Side-chain replacements in a minibinder for a four helix bundle protein

The target, a four helix bundle protein from Bacteroidetes bacterium HGW-Bacteroidetes-13: MEGYGRRNYVMDYVKHITYAQASNDETVDHLETLFETESLQDEELYNQLKDKLEQLGKMLNKFTQSIRSRTKNLEPRA

The starting binder, 84 residues long: DLKKLLKDLKDDGPIKEIQMQIAKIINIIDKEIEKQKKKGLSSSILVKDLKKMKARLIKIQKNLEMLRKILKILEKEEEEEESQ

Computed backbone of the complex, before any changes:
């Protein structure tokens, strides 16, 4: 659709990256709650999941930072 | 600017690496769910919460697929501009 310009597609791109980061943060919080409440008692499994979720978070953050820095001029004001 | 961004993302390697990491985490979760099922604990609070964690990870996968679609649209528009 020509009326849906390049700027809107870039903003949609940033939006989906942000949703991905938020979803990962919620997953980390959930894992911590499971371990704290002893619903998940296997410390080795907890550490394995935590390490991989933290790595995922770093990958998402790096990707998001790269995109945001290159799209600042296209973001809406407000 | 957008042209530099598209050049850096022309292969979707970073998106693929993120998807592969998510798949590894889901595999670990699935193995634990199956382990609990073998213990007769398929309806436990742990299994319910692991399934919720998996659902969130699948949501991230869906968001990444949308990124690929948007990137393809932007690449097509850039290629059309270069052909003029």
């Amino acid at each position: 659709m020509e009326g849906y310009g390049r700027r809107n597609y870039v903003m949609d791109y940033v939006k989906h990256i942000t949703y991905a980061q938020a979803s990962n943060d919620e997953t980390v919080d959930h894992l911590e709650t499971l371990f704290e409440t002893e619903s998940l008692q296997d410390e080795e499994l907890y550490n394995q999941l935590k390490d991989k979720l933290e790595q995922l978070g770093k990958m998402l953050n790096k990707f998001t930072q790269s995109i945001r820095s290159r799209t600042k001029n296209l973001e809406p004001r407000a | 600017d957008l042209k530099k961004l598209l050049k850096d993302l022309k292969d979707d390697g970073p998106i693929k690496e993120i998807q592969m990491q998510i798949a590894k985490i889901i595999n670990i979760i699935d193995k634990e769910i199956e382990k609990q099922k073998k213990k007769g604990l398929s309806s436990s609070i742990l299994v319910k919460d692991l399934k919720k964690m998996k659902a969130r990870l699948i949501k991230i996968q869906k968001n990444l697929e949308m990124l690929r679609k948007i990137l393809k649209i932007l690449e097509k528009e850039e290629e059309e501009e270069e052909s003029q």

The site is mostly helical. It includes the target's aromatic Y9, Y13 and F63, hydrophobic L34, L56 and M59, and polar or charged R6, H16, E26 and R70. The binder meets it with three helices. All structures and effects on binding here are computed, not measured.

Each step makes replacements in the binder and is compared with the current lead, initially the starting design.

Step 1. Binder R56 forms a salt bridge with target E26 and a hydrogen bond to H30, while binder L67 touches target Y13, H16 and I17. What is the predicted binding consequence of R56L with L67M? Result: Enhanced binding, and this variant becomes the current lead. Binder L56 lies against target S23, E26 and T27, and M67 adds target F63 to the leucine's partners. Better nonpolar packing may outweigh the lost polar bonds, though neither replacement is tested alone.

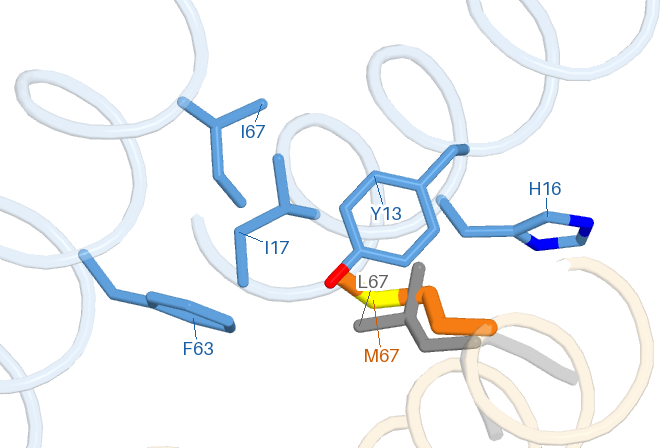
L67M beside target Y13, H16, I17 and F63, with the old side chain gray, the new one orange and target residues blue. Here and below, any dashes link polar atoms that lie close in one sampled model; a bond that most other predictions lack is treated as absent in the text.

Step 2. Binder L5 contacts target V10, R70 and T71, and binder L71 contacts target Y13. Do L5R and L71V leave predicted affinity intact? Result: Yes, it is about the same, and the lead stands. Binder R5 keeps only target R70, while V71 still reaches Y13. Binder D8 trades its salt bridge with target R70 for a backbone hydrogen bond, and binder L2 gains target L74, so gains may offset losses.

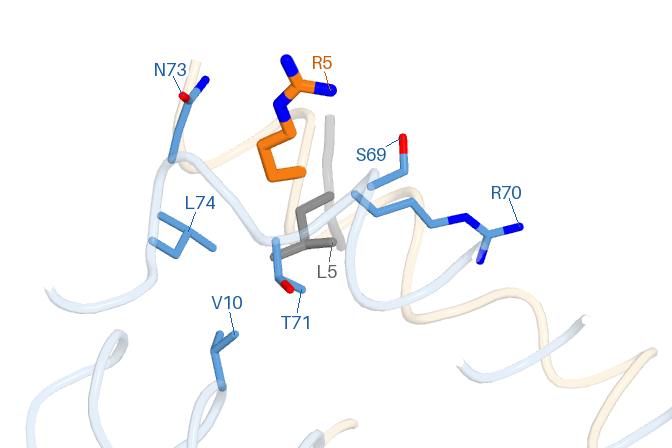
L5R near target V10, R70 and T71.

Step 3. Binder I18 rests against target M59, L60 and F63, and binder L71 against target Y13. What do I18V and L71W do to computed affinity? Result: They leave it about unchanged, and neither is kept. Binder V18 loses target L60, and W71 only grazes target Y13 and R70. Position 71 seems peripheral, since both a smaller and a larger side chain are tolerated.

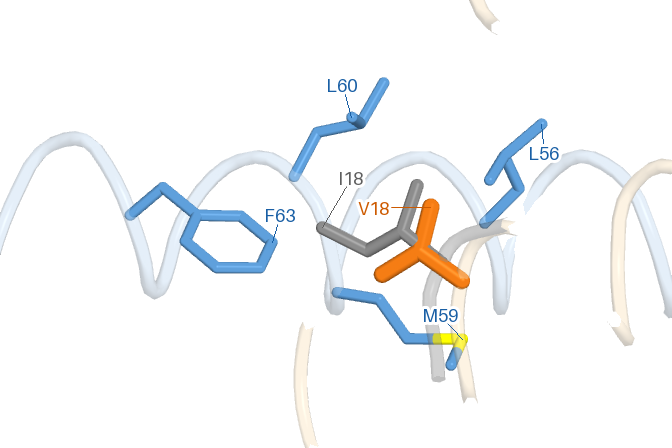
I18V near target M59, L60 and F63.

Step 4. Binder L46 touches target L34 and L40, and binder N63 hydrogen-bonds to target H16. Is the variant with L46V and N63P predicted to bind more strongly? Result: No, it appears to bind more weakly and is dropped. Binder V46 exchanges target L34 for S39, while P63 touches target H16 and Y19 without the hydrogen bond. Proline also tends to distort helices, so either replacement could be responsible.

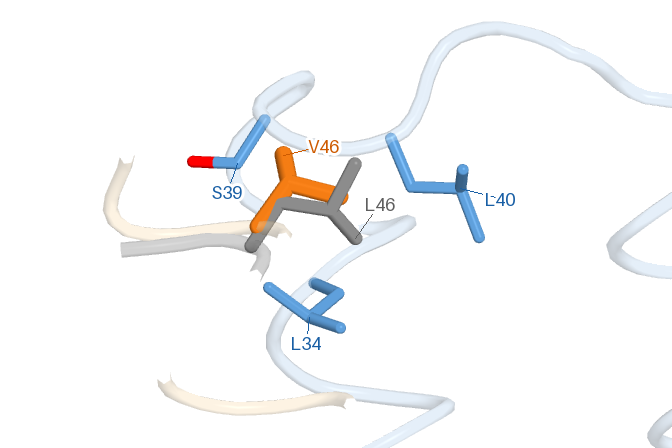
L46V near target L34, S39 and L40.

Step 5. Binder L2 touches target R6, and binder D8 forms a salt bridge with target R70. True or false: L2M with D8F weakens predicted binding. Result: False, it strengthens it, and both replacements join the current lead. Binder M2 reaches target V10 as well as R6, and F8 lies against target F63, S66 and R70. Covering more nonpolar surface plausibly repays the lost salt bridge, but the credit belongs to the pair.

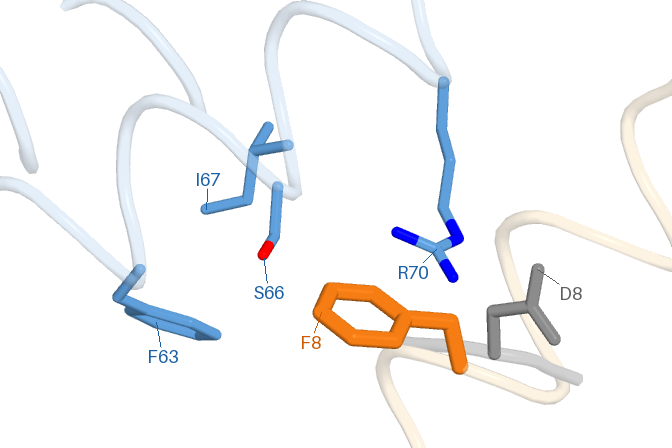
D8F near target F63, S66 and R70.

Step 6. Binder F8 contacts target F63, S66 and R70. Binder Q21 touches target L56 and M59 and hydrogen-bonds to Q55 and the K52 backbone. Do F8I and Q21Y help, hurt or stay neutral in the prediction? Result: They hurt, and the lead stands. Binder I8 retains only target R70, and Y21 keeps the glutamine's neighbours but neither hydrogen bond. Lost ring packing and lost polar pairing are both likely costs.

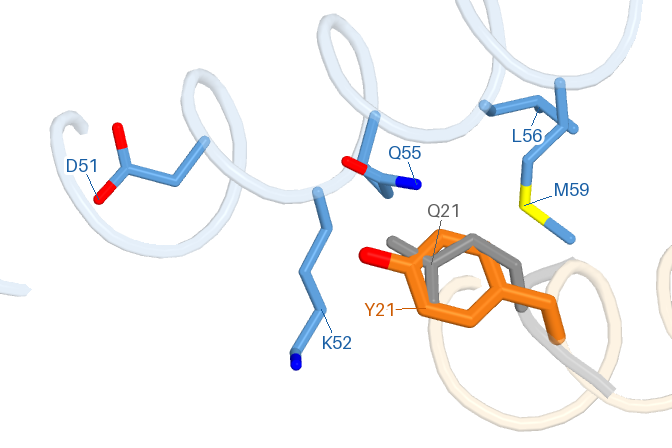
Q21Y near target K52, Q55, L56 and M59.

Step 7. Binder P14 sits against target F63, and binder E17 only brushes target M59. How do P14G and E17V affect modelled binding? Result: They reduce it and are set aside. Binder V17 makes firmer contact with target M59, but G14 has no lasting partner, and binder I18 also loses target F63. Uncovering that ring, or loosening the helix with glycine, may explain the decline.

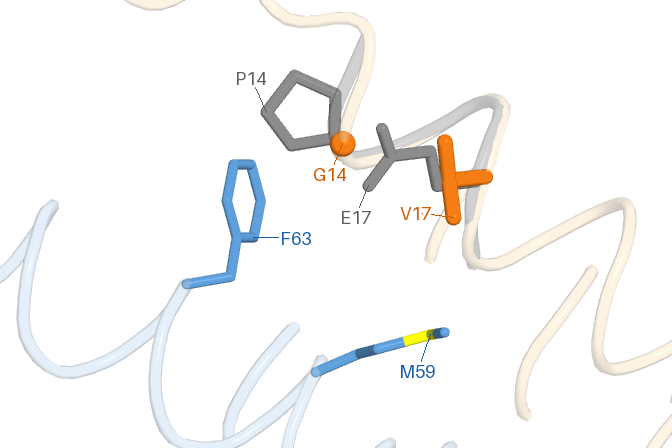
P14G and E17V near target M59 and F63.

Step 8. Binder L56 touches target S23, E26 and T27, and binder M66 touches target H16. Is predicted affinity preserved with L56I and M66V? Result: No, it drops, and the lead is unchanged. Binder I56 loses target T27, although binder L57 picks it up, and V66 still meets target H16. The contacts explain little, but both new residues branch at the beta carbon, which generally suits helices less well.

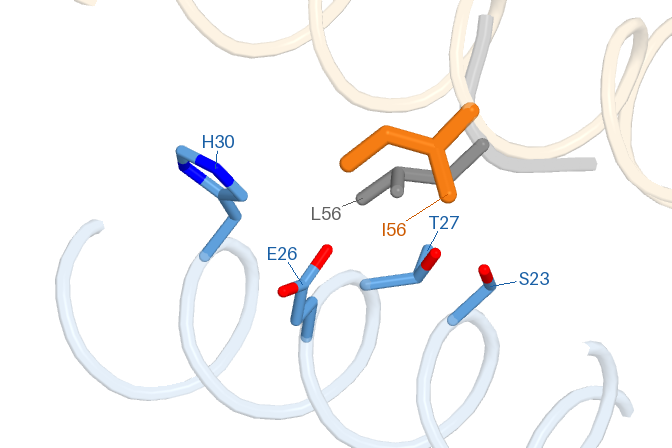
L56I near target S23, E26 and T27.

Step 9. Binder E32 contacts target L45, and binder L74 contacts target R6, Y9 and V10. What are E32W and L74A expected to do to affinity? Result: They lower it sharply and are discarded. Binder W32 touches target D42 and L45, while A74 keeps only target Y9. Alanine probably leaves a hollow beside target V10, which binder L5 also loses, although the bulky tryptophan may share the blame.

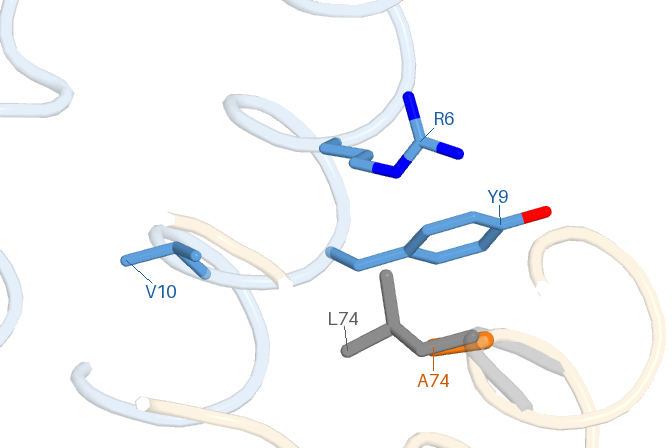
L74A near target R6, Y9 and V10.

Step 10. Binder L5 touches target V10 and T71, and binder L46 touches target L34 and L40. Does the variant with L5D and L46I bind more strongly in the prediction? Result: No, it appears weaker, so the lead stands. Binder D5 merely skims target R70, and I46 loses target L34, as valine did. A short, charged side chain seems ill suited to replace the packing at position 5, and leucine's shape may matter at 46.

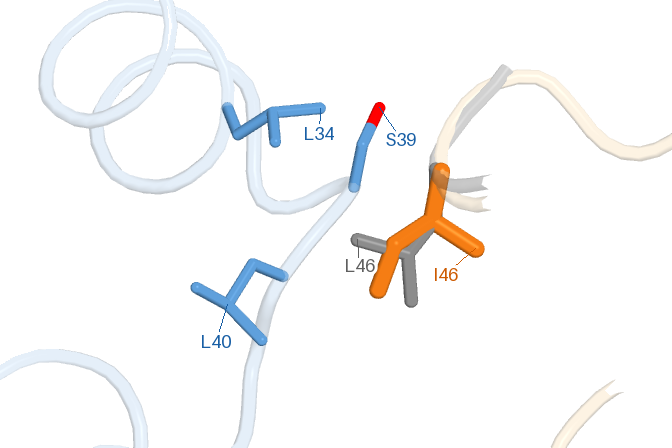
L46I near target L34, S39 and L40.

Step 11. Binder L5 meets target V10 and T71, and binder I60 meets target A20, S23 and N24. True or false: L5G with I60L is predicted to weaken binding. Result: True, and neither is kept. Binder L60 retains the isoleucine's partners and adds target L60. G5 holds no stable contact, and binder F8 loses target F63 and S66. Glycine may unsettle the first helix, a problem that the helix-friendly arginine of step 2 would avoid.

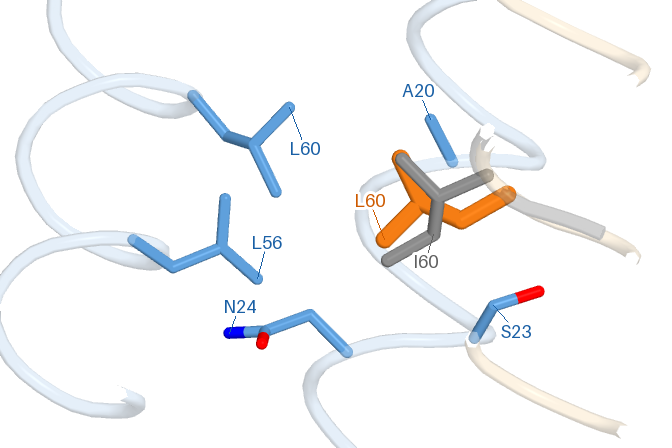
I60L near target A20, S23, N24 and L60.

Step 12. Binder I28 lies against target Q48, L49 and K52, and binder M67 against target Y13, H16, I17 and F63. How do I28N and M67V rate for predicted binding: helpful, harmful or neutral? Result: Harmful, and the lead stays. Binder N28 hardly reaches its old partners, and V67 loses target H16 and I17. Both replacements thin the nonpolar packing, which probably accounts for the loss.

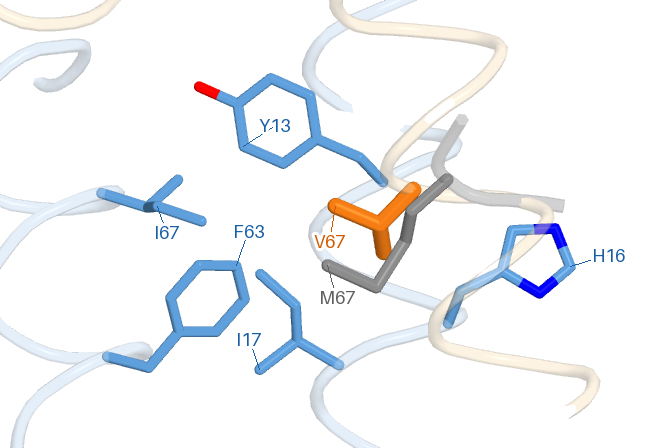
M67V near target Y13, H16, I17 and F63.

Step 13. Binder N63 hydrogen-bonds to target H16, and binder M67 spans target Y13, H16, I17 and F63. What is the computed effect of N63D with M67L? Result: Reduced binding, so both are dropped. Binder D63 keeps the hydrogen bond, but L67 no longer reaches target F63. This fits step 1 in suggesting that methionine's reach matters, although the new charge at 63 could also be costly.

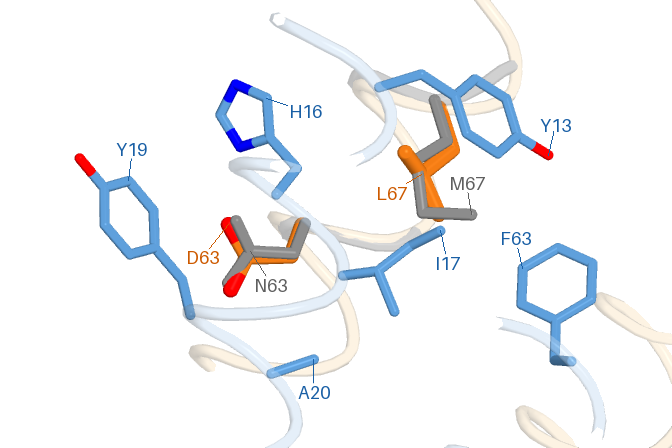
M67L and N63D near target Y13, H16, I17 and F63.

Step 14. Binder F8 touches target F63, S66 and R70, and binder M53 touches target T27, H30 and L31. Do F8W and M53F preserve expected affinity? Result: No, it falls steeply, and the lead stands. Binder W8 adds target I67, and F53 adds target L49 and L53, so the new contacts alone do not explain the fall. The larger rings may crowd the interface, which would fit binder L46 losing target L34.

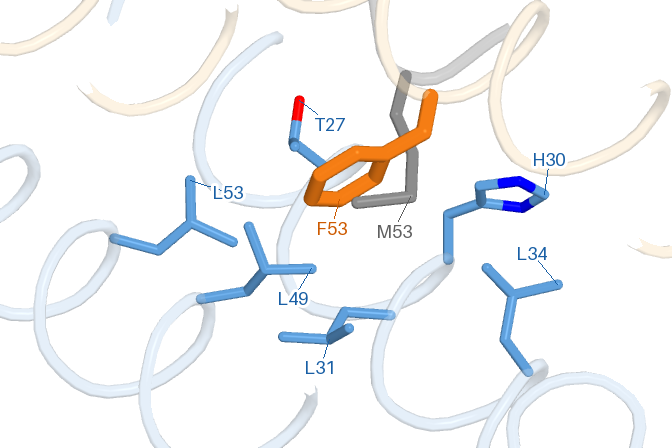
M53F near target T27, H30, L31, L49 and L53.

Step 15. Binder I15 contacts target F63, and binder E77 contacts target R6. What do I15V and E77I do to predicted affinity? Result: They leave it much as it is and are not adopted. Binder V15 still touches target F63, while I77 meets target Y9 instead of R6. A smaller hydrophobic group seems sufficient at 15, and the acid at 77 appears dispensable.

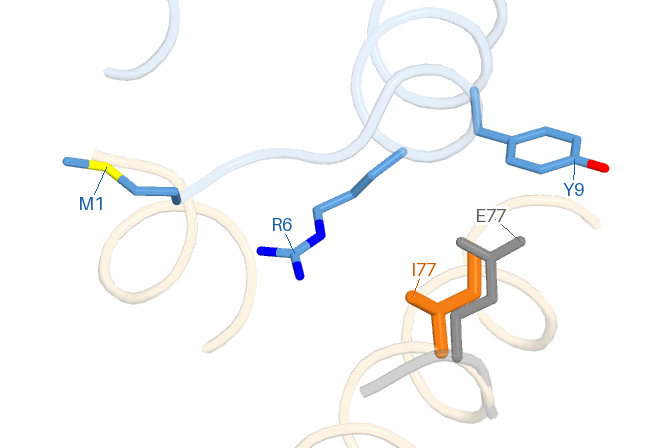
E77I near target R6 and Y9.

Step 16. Binder I29 lightly touches target L49, and binder E81 forms a salt bridge with target R6. Is the variant with I29V and E81R predicted to bind more strongly? Result: No, it appears comparable, and the lead stands. Binder V29 remains marginal, and R81 lies against target R6 despite their like charges. The salt bridge probably contributes little, perhaps because water screens charges near the helix end.

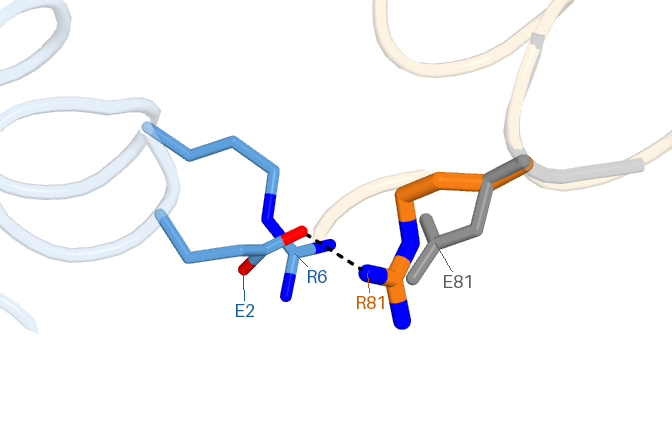
E81R near target E2 and R6.

The best design overall is the lead from step 5, carrying L2M, D8F, R56L and L67M. It is predicted to bind far better than the start, with a confidently modelled interface.

Its sequence: DMKKLLKFLKDDGPIKEIQMQIAKIINIIDKEIEKQKKKGLSSSILVKDLKKMKALLIKIQKNLEMMRKILKILEKEEEEEESQ

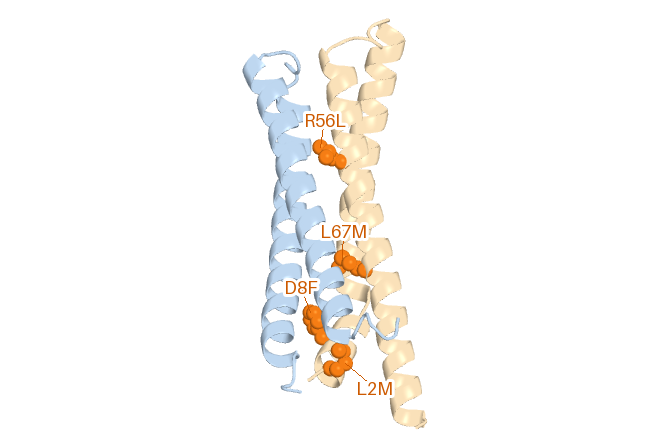
The final complex, with the target pale blue, the binder pale orange and side chains that differ from the start shown as orange spheres.

Because replacements come in pairs, preferences at single positions are inferences. The predictions chiefly favor well-fitted nonpolar side chains. Around target F63, they favor phenylalanine at binder position 8, proline at 14 and methionine at 67. Near target V10, they favor methionine at 2 and leucine at 5 and 74. Elsewhere on the binder, they favor isoleucine at 28, leucine at 46 and 56, and flexible methionine at 53.

The polar contacts that seem worth keeping are the hydrogen bonds from binder Q21 to target K52 and Q55, and from binder N63 to target H16. Salt bridges from binder positions 8, 56 and 81 appear expendable, and positions 15, 18, 29, 71 and 77 tolerate the changes tried.

The predictions favor avoiding glycine at binder positions 5 and 14, aspartate at 5, proline at 63, shortened side chains at 28, 67 and 74, and beta-branched residues at 46 and 56. They also warn against enlarging 8 and 53 together, since touching more of this target does not ensure a better fit.